A minibinder against a Kre9/Knh1-like domain

The surface covered by this binder comprised an exposed strand edge, the aromatic and aliphatic side chains beside it, and a largely polar loop. It belongs to the yeast cell wall synthesis Kre9/Knh1-like N-terminal domain-containing protein from Agaricales.

Target sequence: MFLKSLTALALASFSAARIILQVPTNPVVGAETDINWSSDSASDPQSFTLFLLDANNLPFGLSANFGEVETSTGGTTVTIPSTVHEGQYVLRAVNSTSVDFVFATSPQFDITT

Starting binder: SKLLTREELRRAIEGVRERARKYGVEISYRIKLKEREGRYEVRMRMRRGDKEIRLRIYVELKSTPNNVRLTLLYWLKQIRRGESGRTIVEIPPN

Folding the sequences together gives this model.
């Protein structure tokens, strides 16, 4: 099989994963919060696991694991756990089988009470 | 719809505990079902040499063994990197 353009398509398909996690709108401890992202690359994973990390305690401070989400949905609704404190956070999209493989990290944002 | 059983939770933790031993990390833990709150409370210590991570982990009954495993592997990596401290983490339903 001489799939060269598959080669050309493969070259185009070698774009890096491009999941972009958006800052949540007005996240409040204990409340439902919409989390959104864009995904526009053929190299994007079909799914990822969504972490909430304490920006002032990186890399140690994983505050929540919201679980696996489908990349194609472009968003999910989560409840900010009541044990999360006010502060500065980031979201992180990681490979659901390997915490070492990070697809995206959001800009920093505040969570309030 | 399927609820995470105590035995499934224990097996997920034990899998991480076995992996941790390969890196010289000792894990001790206890599981408490907080049925009124719809979750487990796991109090865990990871130790490597003079480094220690203490975790209080709240696992919702509608979570999964894989979410638990992935979460614990995160801190296993941190203690392997020489981090230490205390933290609280939530694993809410998916």

The binder's second helix laid L70 and Y74 against target F51, W75 against target F60 and L62, and K77 against target D100. Its fourth strand paired with the target's edge, binder E90 making backbone hydrogen bonds to S63 and N65. All structures, and all verdicts on whether binding rose, fell or held, came from computation rather than measurement. Every mutation was in the binder, and each variant was built on and compared with the current lead, initially the starting design.

Y58F+I88Y left the modelled interaction about the same. Position 58, in the third strand, packed against target T83 with or without its hydroxyl, while 88, in the fourth, only grazed the target as either residue.

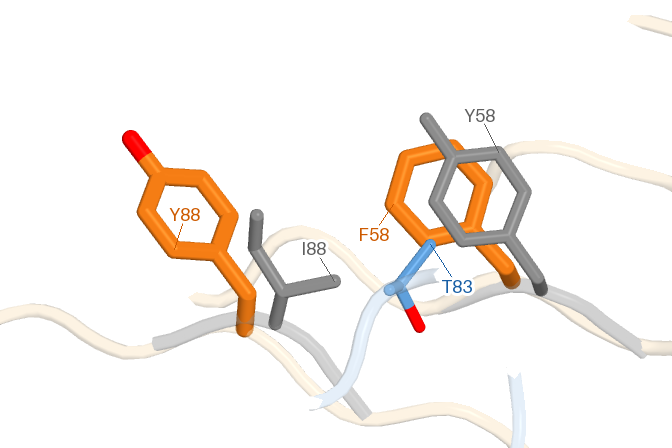
Y58F+I88Y near target T83, with old side chains gray, new ones orange and target residues blue. In every panel, a dashed line is a polar contact in that particular model; the text goes by what most predictions agree on, which may be fewer bonds.

With L70I+N94W, the modelled interaction got weaker. Binder L70 had touched target T49, F51, S96, T97 and V99, and isoleucine lost V99. At the binder's tail, tryptophan traded a hydrogen bond to the target E68 backbone and contact with G67 for packing on F66, V78 and T79. Either mutation could have been responsible.

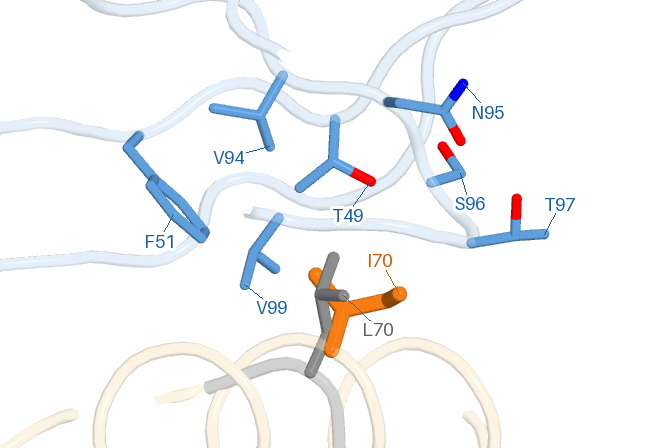
L70I among target T49, F51, S96, T97 and V99.

L70V+K77R also weakened the modelled interaction. Arginine preserved the salt bridge to target D100, but valine retained only F51 of leucine's partners. The shorter side chain probably could not fill this site.

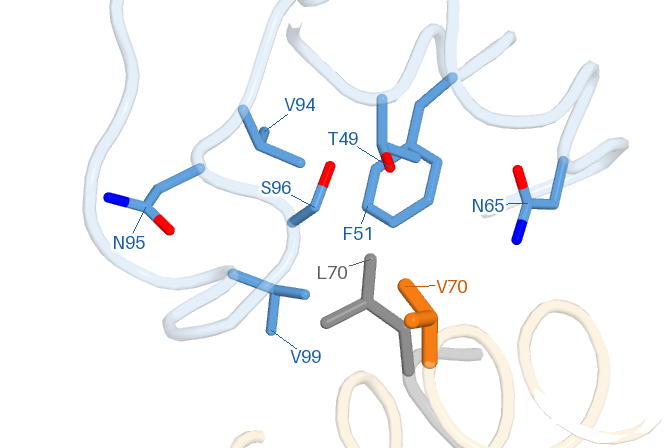
L70V with target T49, F51, S96 and V99.

W75F+Q78M made the modelled interaction much stronger and became the current lead. Phenylalanine gave up tryptophan's hydrogen bond to the target F60 backbone but still packed on F60 and L62. A helical turn along, methionine added target P59 to glutamine's contact with F60. A flexible, nonpolar side chain plausibly suited those rings, though the mutations' shares could not be separated.

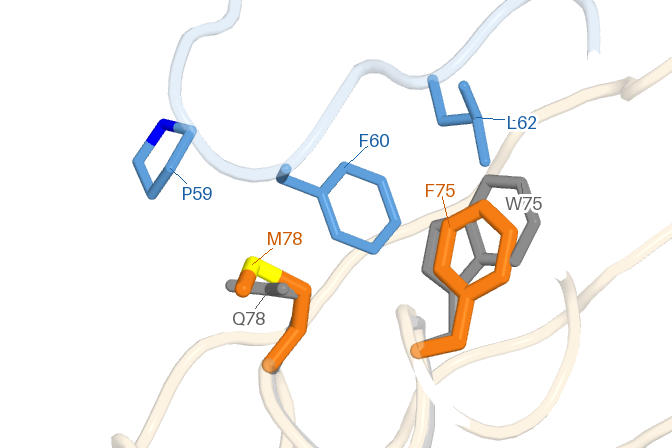
W75F+Q78M against target P59, F60 and L62.

T87N+N94Q strengthened the modelled interaction and was carried forward. In the fourth strand, asparagine kept threonine's contact with target F60 and added a hydrogen bond to the L62 backbone. Glutamine at 94 reproduced the old contacts with target G67 and E68, making the new bond at 87 the likelier contributor.

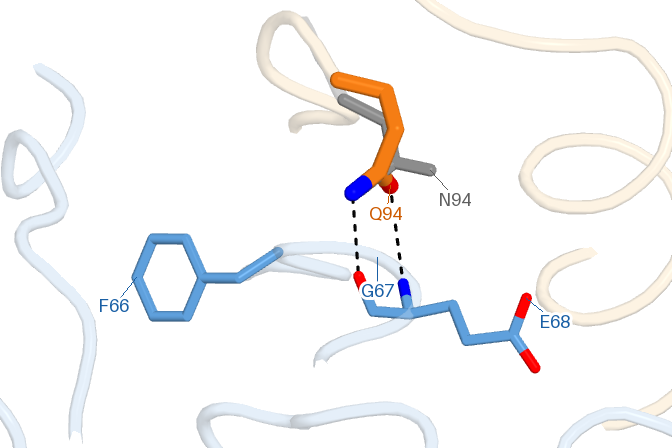
N94Q beside target F66, G67 and E68.

The modelled interaction became much weaker with M78Y+I91S. Tyrosine kept target P59 but lost F60, perhaps because a rigid ring could not settle where methionine had. Position 91 hardly touched target N65 either way, although serine might have made the binder's strand less stable.

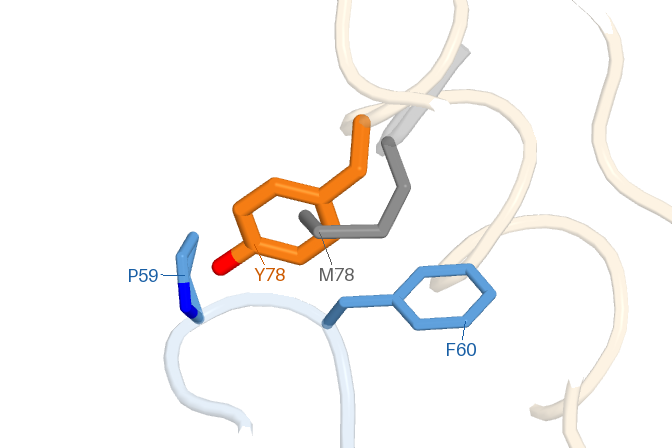
M78Y with target P59 and F60.

E83P+I88M sharply weakened the modelled interaction, and the binder shifted. Its loop residue 83 went from brushing target P59 and F60 to no steady contact, while 88 moved from target T83, against which it packed in the lead, to F60. Binder L70 lost target F51, and N87 lost F60. Proline may have distorted the loop.

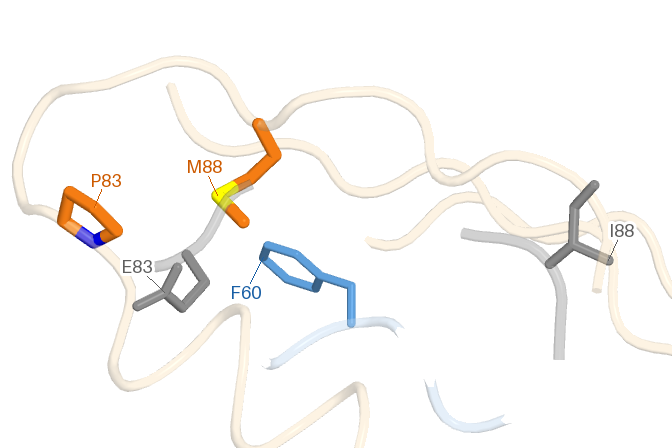
E83P+I88M near target F60, with the old binder laid onto the new pose.

For K77Q+E90Q, the modelled interaction was weaker. The salt bridge from 77 to target D100 became a hydrogen bond, and binder R81 picked up a bridge instead. Q90 kept glutamate's contacts, including the strand pairing. Binder L70 lost target F51 and T97, which may have mattered more than either local change.

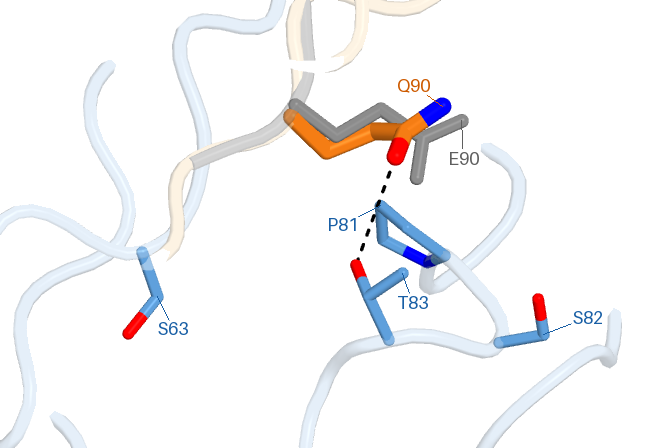
E90Q with target S63, P81 and T83.

R86Q+E90K produced a much weaker modelled interaction. Position 86, in the fourth strand, remained at the fringe of target F60. Lysine kept the strand pairing and packing on target P81 but lost the hydrogen bond to T83. That seemed too little to explain the drop, so the charge reversal may have contributed.

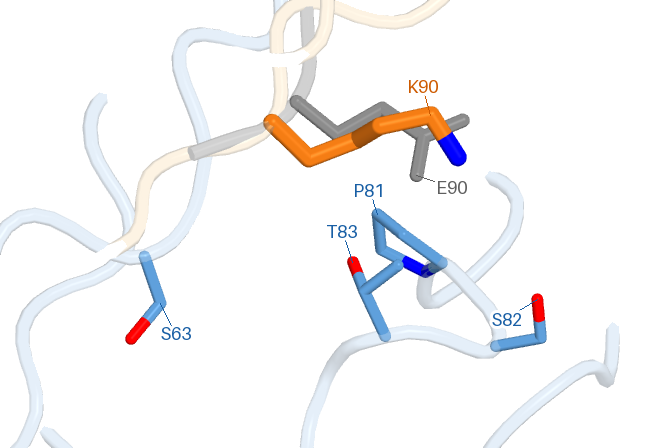
E90K beside target S63, P81 and T83.

N87F+I88A weakened the modelled interaction considerably. Phenylalanine lay on target G61, giving up asparagine's F60 contact and its bond to the L62 backbone, and alanine no longer packed on target T83. Binder I53 and F75 also lost F60, suggesting that the whole cluster around that ring had been disturbed.

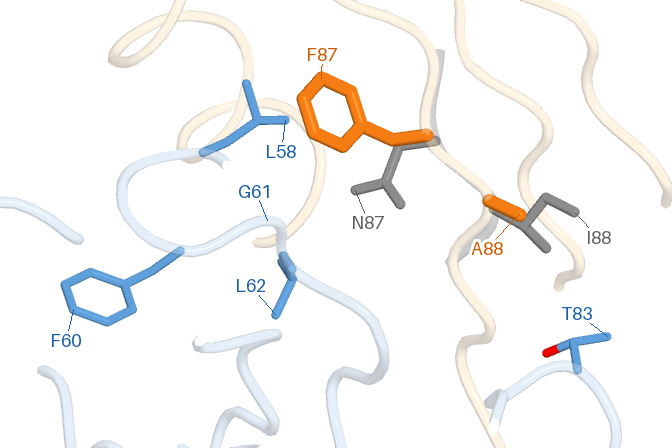
N87F+I88A with target F60, G61, L62 and T83.

R86W+I91M made no appreciable difference to the modelled interaction. Like their predecessors, the new side chains only skimmed target F60 and N65, respectively. Extra nonpolar bulk apparently offered little where it was not buried.

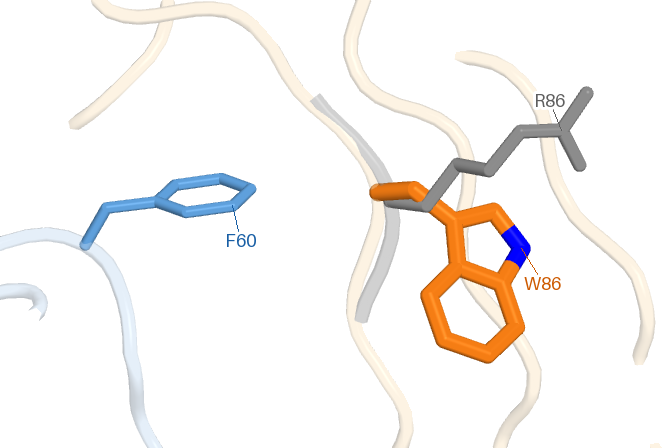
R86W near target F60.

With N67H+V89S, the modelled interaction got far weaker. Histidine, early in the second helix, kept the backbone hydrogen bond to target N65 and added packing on G67. Serine replaced valine's packing against target L62, S63 and A64 with a hydrogen bond to the L62 backbone, probably a poor exchange. Binder L70 again lost target F51 and T97.

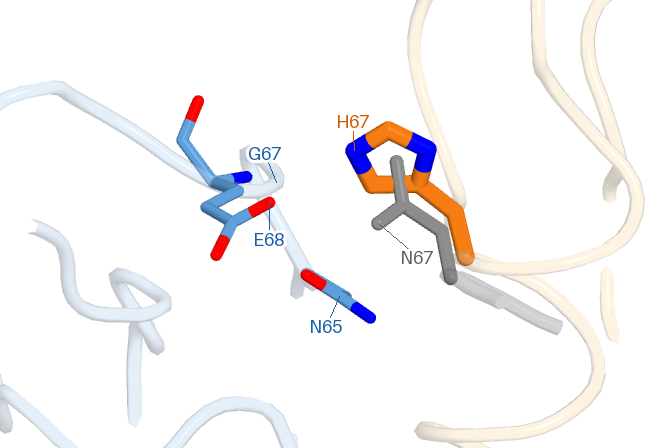
N67H with target N65, G67 and E68.

N67S+I91M left the modelled interaction essentially unchanged. Serine made the same backbone bond to target N65, and methionine again scarcely reached that residue. This tolerance at 67 hinted that V89S had been the costlier half of the preceding variant.

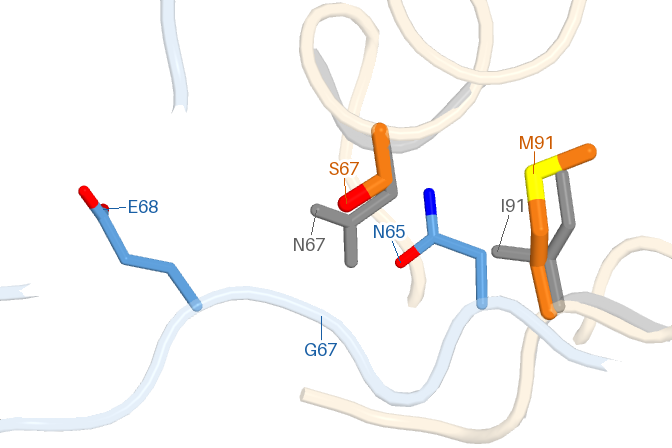
N67S+I91M near target N65, G67 and E68.

F75W+K77A made the modelled interaction much weaker. Tryptophan regained its hydrogen bond to the target F60 backbone, while alanine lost the salt bridge and nearly all contact with D100, which binder R81 now engaged. Binder L70 lost target T49, F51 and T97, suggesting that the helix sat less well, though neither mutation could be singled out.

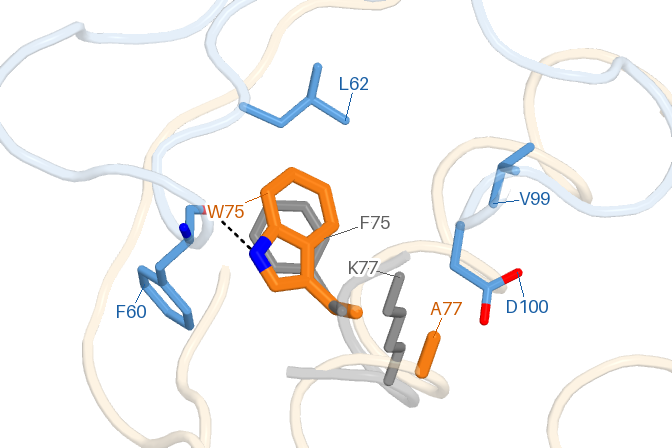
F75W+K77A with target F60, L62, V99 and D100.

The modelled interaction weakened greatly with R86Y+V89K, and the binder changed position. Tyrosine made no steady contact. Lysine abandoned valine's site on target L62, S63 and A64 and merely brushed N57, while binder L70 and Y74 both lost target F51. As with serine, the likely trouble was a polar group in a place suited to nonpolar packing.

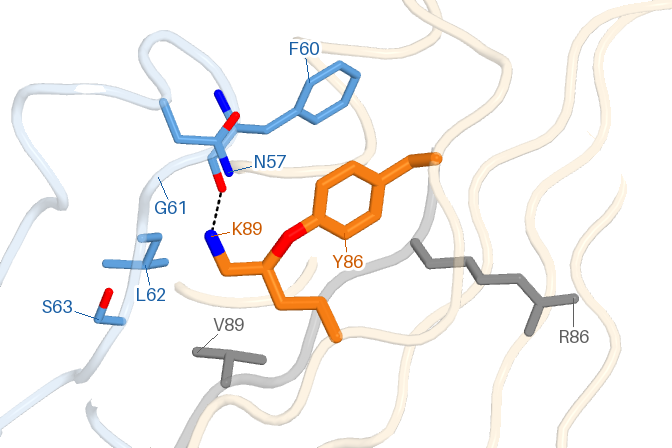
R86Y+V89K near target N57, F60, L62 and S63, with the old binder laid onto the new pose.

E83Y+P92L gave a stronger modelled interaction and became the current lead. Tyrosine packed on target P59 and F60, which glutamate had only grazed. Leucine kept proline's contact with target F66 and, having the backbone NH that proline lacks, extended the pairing with a hydrogen bond to N65. Both plausibly helped, even though hydrogen bonds from binder E90 to target T83 and from Q94 to E68 disappeared.

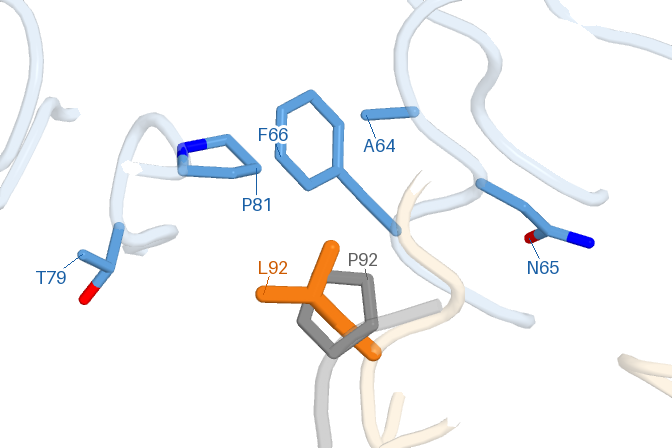
P92L with target A64, N65, F66, T79 and P81.

K77L+Y83L held the modelled interaction about level, so the lead stayed. Leucine at 83 covered target P59 and F60 as tyrosine had, and leucine at 77 replaced the salt bridge with packing on target D100. Neither the aromatic ring nor the charge appeared essential.

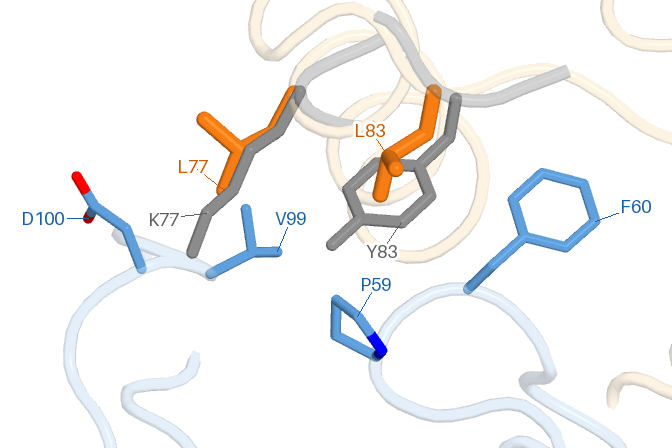
K77L+Y83L with target P59, F60, V99 and D100.

The best design thus carried W75F+Q78M+E83Y+T87N+P92L+N94Q. Its interface was confidently predicted, and its modelled interaction was much stronger than that of the starting binder.

Final binder: SKLLTREELRRAIEGVRERARKYGVEISYRIKLKEREGRYEVRMRMRRGDKEIRLRIYVELKSTPNNVRLTLLYFLKMIRRGYSGRNIVEILPQ

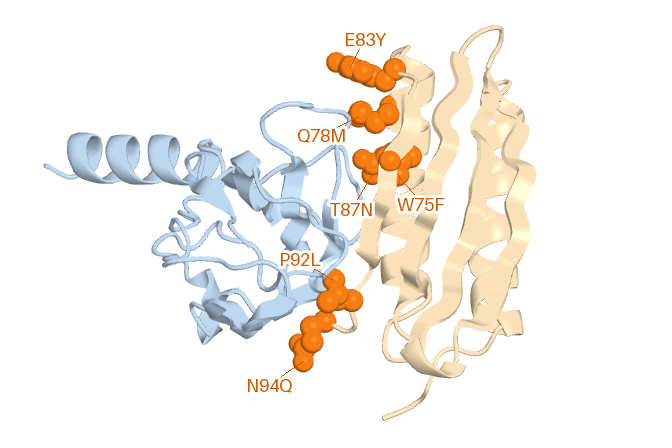
The final complex, with the target pale blue, the binder pale orange and side chains that differ from the start as orange spheres.

The predictions favored a binder that enclosed target P59, F60 and L62 with nonpolar side chains: phenylalanine at binder 75, methionine at 78, and tyrosine or leucine at 83, with asparagine at 87 bonding to the target backbone. Around target F51 they favored leucine at 70, next to Y74, which was never varied. Along the target's strand edge they favored valine at 89, glutamate at 90 and a residue at 92 able to donate a backbone hydrogen bond. Lysine or leucine served at 77, while 58, 67, 86 and 91 tolerated some substitutions.

Because mutations came in pairs, the warnings remained inferences. The predictions argued against beta-branched residues at 70, alanine at 77, bulky rings at 78 or 87, proline at 83, polar side chains at 89 and a positive charge at 90.